Biochemist: The target is the IPT/TIG domain of BACOVA_02650 from Bacteroides ovatus: PVVTAVSSTMPVVGSTVTITGQNFIEVSRVNINGEFDIPVGDITTSNTFDEISFVLPQAPTQSGHISVTAIGG

The starting nanobody is: QVQLVESGGGLVQAGASLRLSCAASGSYDTSYPYVIGWYRQAPGKQRELVAAISSSGDGTNYADSVKGRFTISRDRAKNMVYLQMNSLKPEDTAVYYCNFLQFLYIPFDASWGQGTQVTVSS

Predicted structure:
């Protein structure tokens, strides 16, 4: 899968973050900067497989990357 | 990269007020939204959200434990974010950290200050 955007009104712990991209088919992992994973049961994927949403469980400690793992590549 | 410097902490008695300041400087992509927030960490506890304010200024978020007592605000011209803390309790004792978060797609930008100690005695 490819991430093309991230949106959230208030990206704080407890808020919903939406990630836009491609090929979010059977998403198995969302990882924030190698620091923590979003529990799979807390991830919602759009019907068109171009958005995922989750509640932010922790504040990242430093700048980095969002990684999405899915079957659809 | 954004740098954050907190100030305004100290030792006060219960019932007193303090105002924390967070000075932001450095560079970031001004075309994307971001949040500046205050978190706190007491000894032996996890760092927790206290209050946050969006880049637009219309969005604020407060922890339940501080609602009605703390107010977050900002001065866009000075790149300052303030936390007014009224009716302080011993339970508010913690190191208070300012946080900048701009969730862009690869990479996102996150910064923390070094923290300022607030101690509330009974």
């Amino acid at each position: 899968p490819v991430v093309t955007a991230v949106s959230s009104t208030m990206p704080v712990v407890g808020s919903t973050v939406t990630i836009t991209g491609q090929n979010f088919i059977e998403v198995s992992r969302v990882n924030i900067n190698g620091e923590f994973d979003i529990p799979v049961g807390d991830i919602t994927t759009s019907n068109t497989f171009d958005e995922i949403s989750f509640v932010l469980p922790q504040a990242p400690t430093q700048s980095g990357h969002i990684s999405v793992t899915a079957i659809g590549g | 990269q954004v740098q954050l410097v907190e100030s305004g902490g100290g030792l006060v008695q219960a019932g007193a007020s303090l105002r924390l300041s967070c000075a932001a400087s450095g560079s970031y992509d001004t075309s994307y939204p971001y949040v500046i927030g205050w978190y706190r960490q007491a000894p032996g506890k996890q760092r927790e959200l206290v209050a946050a304010i969006s880049s637009s200024g219309d969005g604020t978020n407060y922890a339940d434990s501080v609602k009605g007592r703390f107010t977050i605000s900002r001065d866009r011209a000075k790149n300052m974010v303030y936390l007014q803390m009224n009716s302080l309790k011993p339970e508010d004792t913690a190191v208070y950290y300012c946080n900048f978060l701009q969730f862009l797609y690869i990479p996102f930008d996150a910064s923390w200050g070094q923290g300022t100690q607030v101690t509330v005695s009974s």

Where do they meet?

Structural biologist: On target strands bearing Val6, Val17, Ile32 and Ile66, and on the loops Ser8 to Val13 and Ala59 to His65. Numbering is sequential along each chain. Every structure and effect here comes from comparing predicted interfaces, not from measurement.

Biochemist: The binder's CDR3 Ala110 touches target Gln62, and its backbone hydrogen-bonds to Ser63. Does A110S leave affinity intact?

Structural biologist: Yes, predicted affinity is about the same. Serine keeps that bond and adds one to Pro60's backbone, perhaps only repaying the cost of burying a hydroxyl. The starting design remains the running best.

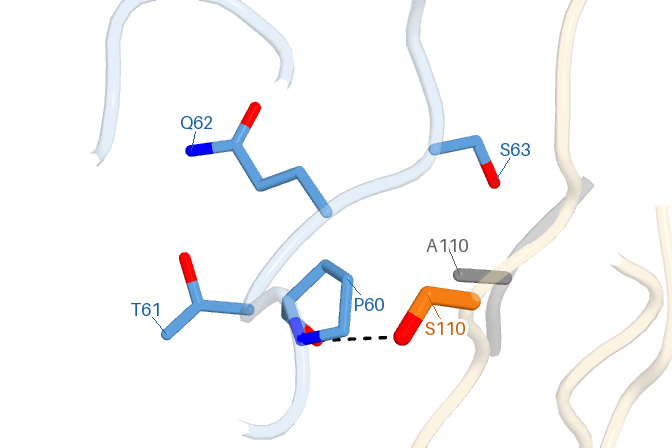
A110S beside target Pro60 to Ser63, with the old side chain gray, the new one orange and the target blue. Here and below, any dashes link polar atoms that lie close in one sampled model; a bond that most other predictions lack is treated as absent in the text.

Biochemist: Binder Gly59 in CDR2 grazes target Met10. In CDR3, Leu101 rests on Pro11 and Pro60, while Phe108 contacts Ile32, Asn33, Pro60 and Ser63 to Ile66, with a backbone bond to Gly64. Is binding worse or better with G59S, L101P and F108V?

Structural biologist: Far worse, by prediction, with no reliable pose. Proline may distort the loop and valine may underfill the ring's place, but the swaps can't be separated.

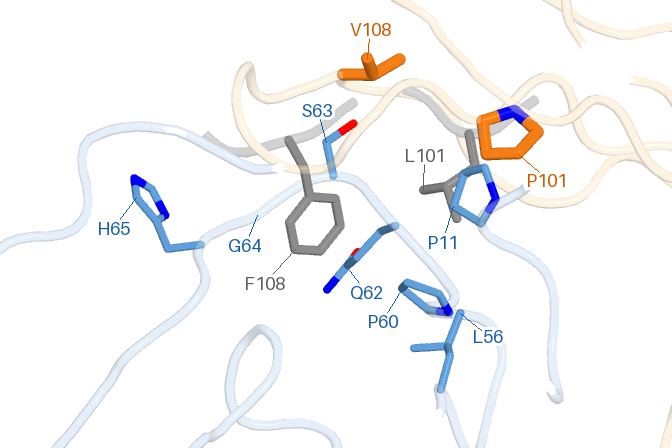
F108V and L101P, overlaid on the earlier pose, near target Pro11, Pro60 and Gly64.

Biochemist: Binder Val35 in CDR1 covers target Met10, Pro11 and Val12, and CDR2 Ser54 brushes Thr9 and Met10. CDR3 Phe103 meets Val6, Pro11, Val17, Leu56, Pro60 and Ile66. With V35L, S54D and F103V, is it tighter, looser or the same?

Structural biologist: Predicted far looser, and the placement is uncertain. Shrinking Phe103 could leave a hydrophobic gap, though the other swaps may contribute.

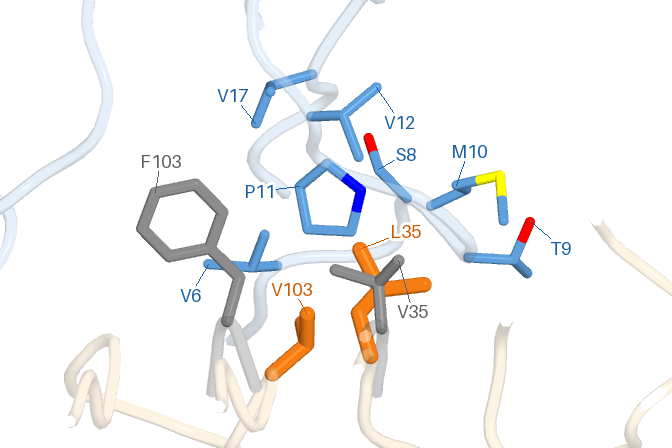
F103V and V35L near target Val6, Met10, Pro11 and Val17.

Biochemist: The binder's CDR3 Asp109 hydrogen-bonds to target Ser63. Does D109L weaken the interaction?

Structural biologist: No, the modelled interaction tightens, and this becomes the running best. Leucine hardly reaches Ser63, so contacts don't explain it. Possibly shedding a charge at the interface outweighs the lost bond.

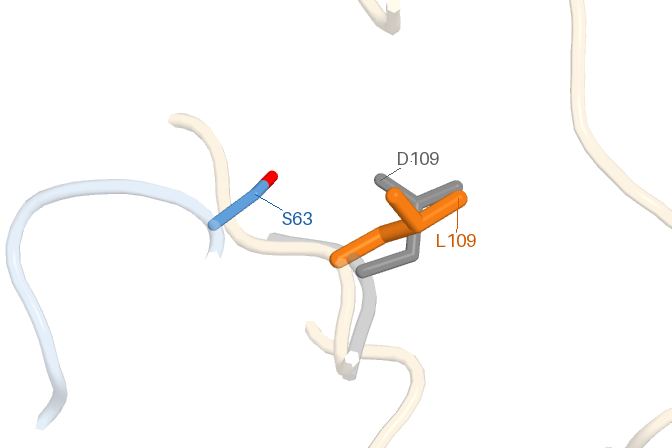
D109L beside target Ser63.

Biochemist: Binder Leu101 lies against target Pro11 and Pro60. Gain, loss or no change from L101F?

Structural biologist: A predicted loss. The ring touches the same prolines, while binder Pro107 gains target Gly64 and binder Tyr105 loses Ala5. The extra bulk probably nudges CDR3.

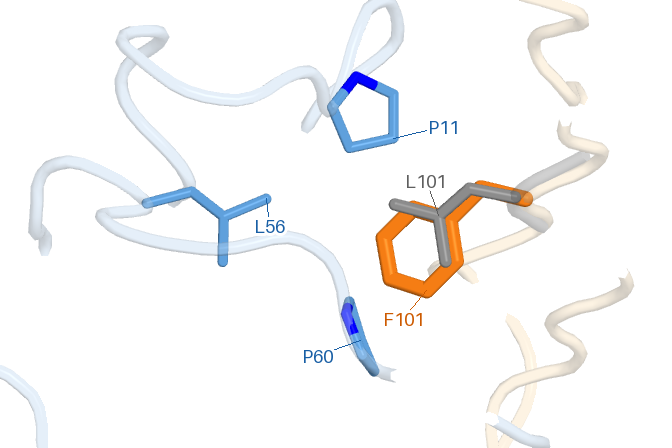
L101F among target Pro11, Leu56 and Pro60.

Biochemist: Binder Phe108 spans target Ile32, Asn33, Pro60 and Ser63 to Ile66. With F108A, would binding suffer?

Structural biologist: Yes, it is expected to suffer, and no dependable pose emerges. A methyl presumably can't replace the ring's broad packing.

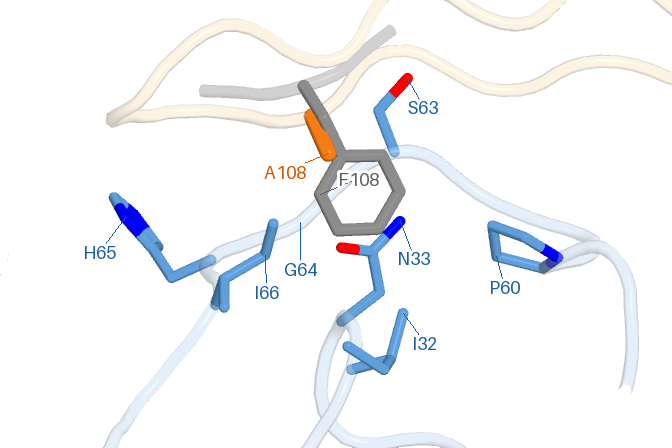
F108A near target Ile32, Pro60, Gly64 and Ile66.

Biochemist: Does F108N, at that same site, preserve affinity?

Structural biologist: No, predicted affinity drops steeply, again without a trustworthy pose. Asparagine is smaller and polar, probably a poor partner for the target's isoleucines and proline.

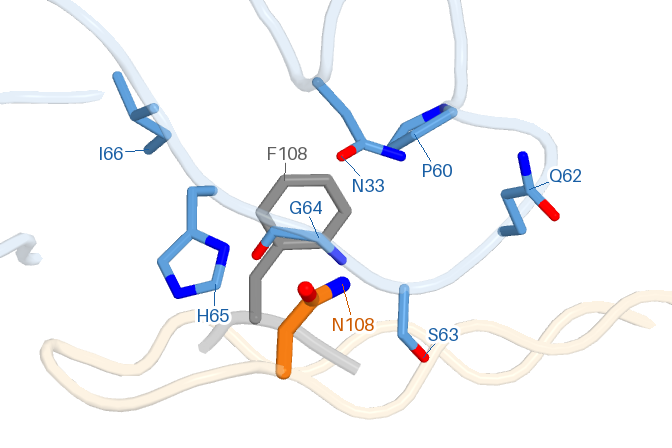
F108N, overlaid on the earlier pose, near target Asn33, Pro60 and Ile66.

Biochemist: Binder Ser54 skims target Thr9 and Met10, CDR3 Ile106 skims His65, and Phe108 sits on Ile32, Pro60 and their neighbours. Worse or better with S54V, I106L and F108L?

Structural biologist: Much worse in the model, which can't settle on a pose. Leucine may lack the ring's flat surface, but this mutant doesn't isolate that swap.

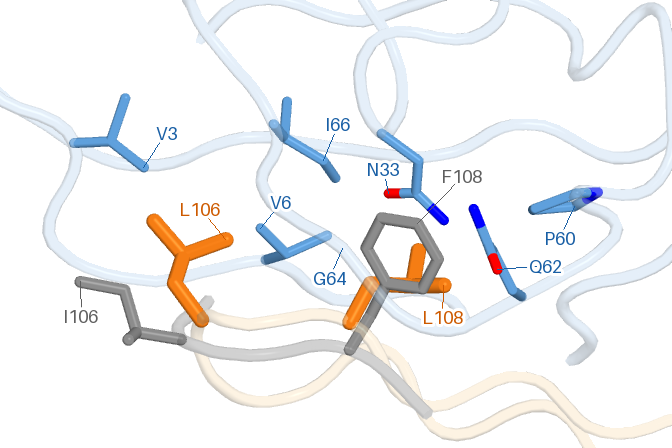
F108L and I106L near target Val3, Pro60, Gly64 and Ile66.

Biochemist: Binder Phe103 now contacts target Val6, Pro11, Val17, Leu56 and Ile66. Your verdict on F103A?

Structural biologist: Looser, as computed. Alanine keeps only Pro11. Binder Leu104 picks up target Ser7 and Pro107 picks up Gly64, while Tyr105 leaves Ala5. That rearrangement apparently can't replace the lost hydrophobic packing.

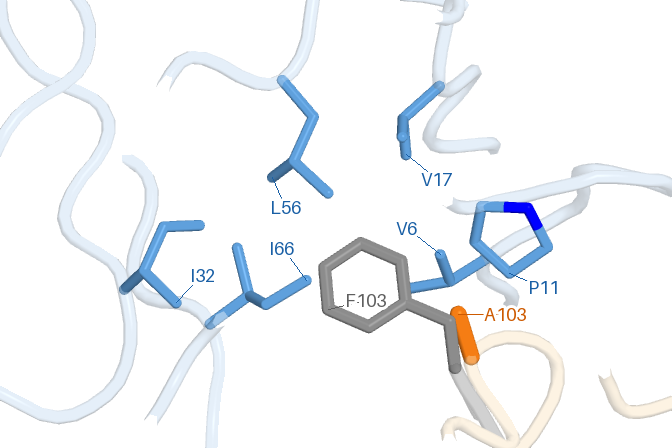
F103A among target Val6, Pro11, Val17, Leu56 and Ile66.

Biochemist: The binder's CDR2 Asn61 lightly touches target Met10 and Val12, Phe103 fills that hydrophobic patch, and Leu104 grazes Val6 and Ile66. Do N61D, F103K and L104H weaken the interaction?

Structural biologist: Yes, greatly, by prediction, leaving no credible pose. Burying lysine among nonpolar residues would be costly, though any of the swaps could matter.

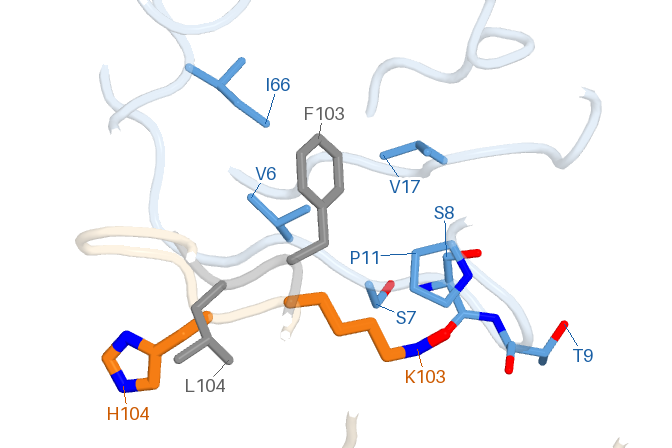
F103K and L104H near target Val6, Pro11, Val17 and Ile66.

Biochemist: Binder Ile53 in CDR2 brushes target Met10, and CDR3 Tyr105 lies along Val3, Thr4 and Ala5. Ala110 touches Pro60 and Gln62 and bonds to Ser63. Gain, loss or no change from I53V, Y105G and A110V?

Structural biologist: A predicted gain, so all three enter the running best. Binder Gly105 makes a backbone-to-backbone hydrogen bond with target Val6, Val110 adds contact with Thr61, and Val53 still only brushes Met10. Binder Ile106 reaches Thr4, Phe103 gains Ser8 but loses Ile66, and Leu101 loses Pro60. Glycine may let the loop approach the strand, but no swap can take sole credit.

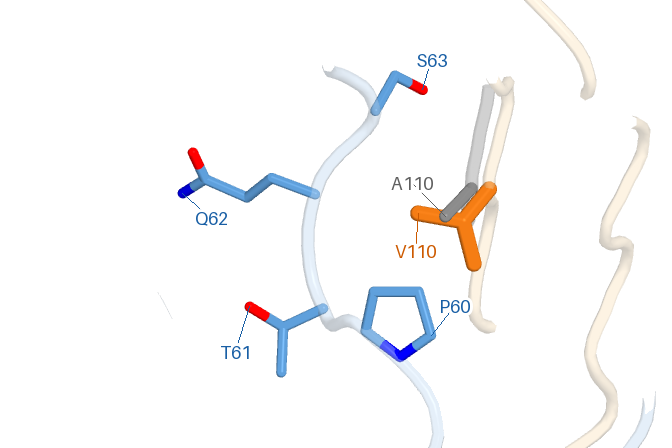
A110V beside target Pro60, Thr61, Gln62 and Ser63.

Biochemist: Binder Gly59 has only a glancing contact with target Met10. Would binding suffer with G59N?

Structural biologist: No, it is predicted to hold roughly steady. Asparagine stays just as peripheral, which probably explains it. The running best keeps glycine.

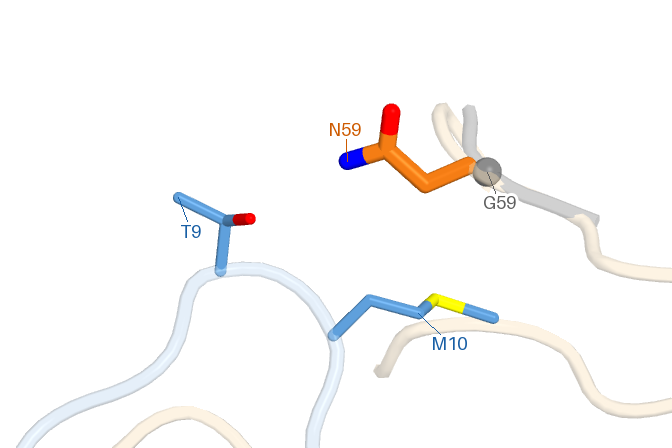
G59N near target Thr9 and Met10.

Biochemist: Binder Val35 covers target Met10 to Val12, Phe103 meets Val6 to Ser8, Pro11 and Val17, and Gly105 bonds to Val6. Does affinity survive V35A, F103R and G105V?

Structural biologist: No, computed affinity falls. Binder Ala35 retains only Pro11, Arg103 loses Ser8 and Val17, and Val105 gives up the backbone bond, merely skimming Thr4 and Ala5. Binder Ile106 leaves Thr4, though Leu101 and Pro107 regain some contact. Each swap could share the blame.

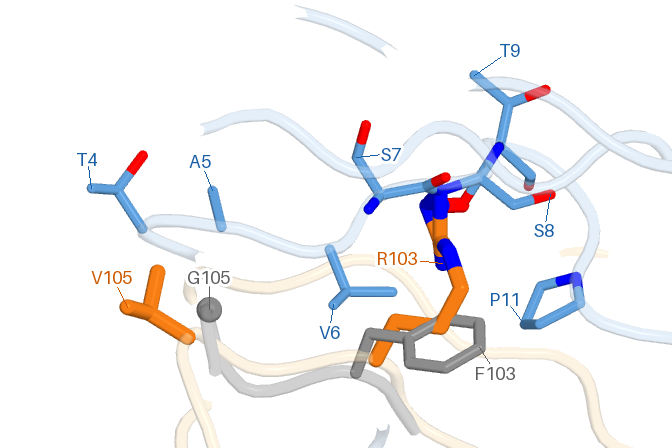
F103R and G105V near target Thr4 to Thr9 and Pro11.

Biochemist: Take binder Val35 alone, on target Met10, Pro11 and Val12. Worse or better with V35L?

Structural biologist: Worse, the model says. Leucine touches the same residues, while binder Phe103 loses target Ser8 and Ile106 gains Val3 and His65. The longer side chain may shift the binder's seating.

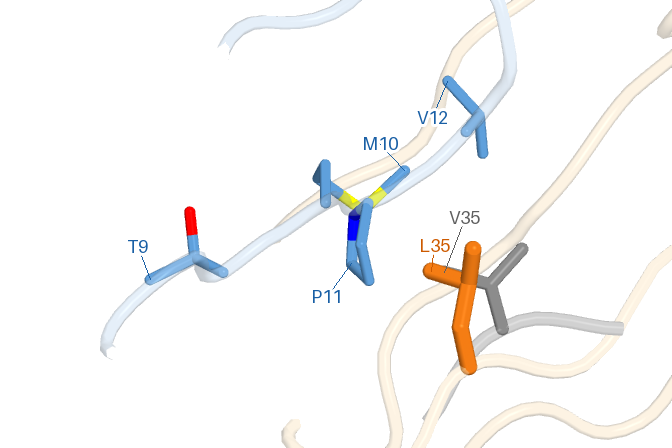
V35L against target Met10, Pro11 and Val12.

Biochemist: And V35T, against those same target residues: tighter, looser or the same?

Structural biologist: Predicted far tighter, making it the running best. Threonine hydrogen-bonds to target Pro11's backbone and packs against Pro11 and Val12. Binder Ala52 now meets Val12, and Ser54 meets Met10. Threonine is shaped like valine, so it likely adds the bond without crowding.

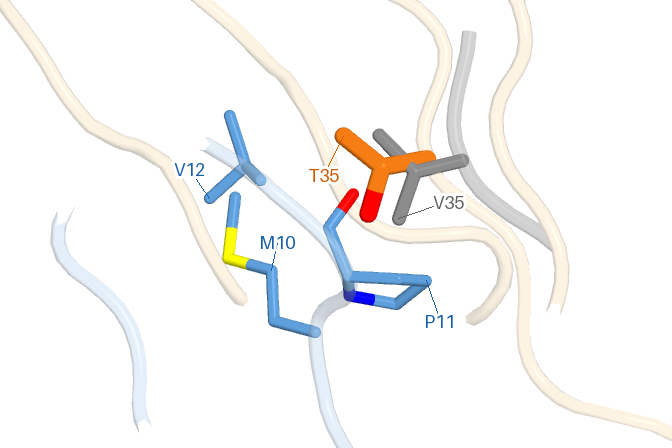
V35T against target Met10, Pro11 and Val12.

Biochemist: Binder Ala52 in CDR2 touches target Val12, Gly59 grazes Met10, and Phe103 contacts Val6 to Ser8, Pro11 and Val17. Do A52V, G59M and F103H weaken the interaction?

Structural biologist: Yes, the predicted loss is large, with no convincing pose. Valine might crowd Val12, or histidine might be too polar, but the cause is unresolved.

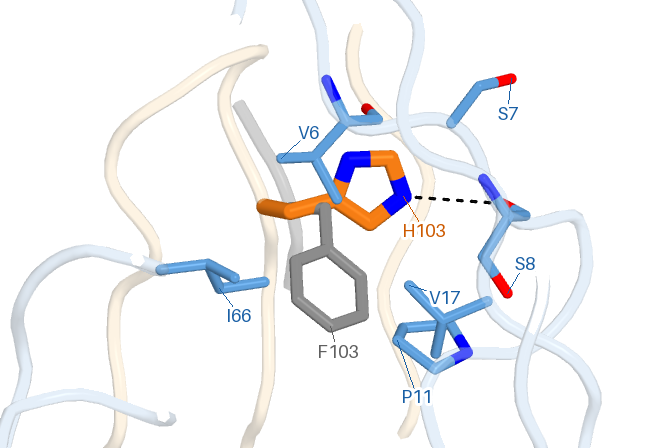
F103H near target Val6, Pro11, Val17 and Ile66.

Biochemist: Which design comes out best overall?

Structural biologist: The one carrying V35T, I53V, Y105G, D109L and A110V, confidently modelled and predicted to bind far better than the start: QVQLVESGGGLVQAGASLRLSCAASGSYDTSYPYTIGWYRQAPGKQRELVAAVSSSGDGTNYADSVKGRFTISRDRAKNMVYLQMNSLKPEDTAVYYCNFLQFLGIPFLVSWGQGTQVTVSS

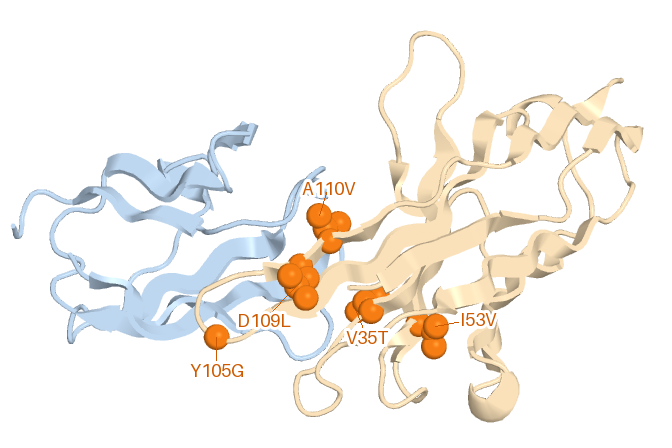
The final complex, target pale blue and binder pale orange, with side chains changed from the start as orange spheres.

Biochemist: So what does this target want?

Structural biologist: The predictions favor two CDR3 phenylalanines: Phe103 against target Val6, Pro11 and Val17, and Phe108 against Ile32, Pro60 and Ile66. They also favor bonds to the target's backbone, from binder Thr35 to Pro11, Phe108 to Gly64 and possibly Gly105 to Val6. Leucine beats aspartate at binder position 109, and small side chains fit at 110. Framework Tyr39, Leu49 and Trp112 cover target Val12, Val13 and Ala59 to Thr61, though none is varied here.

Avoid extra bulk at binder positions 35 and 101, and keep both phenylalanines: every mutant replacing either is predicted to bind worse.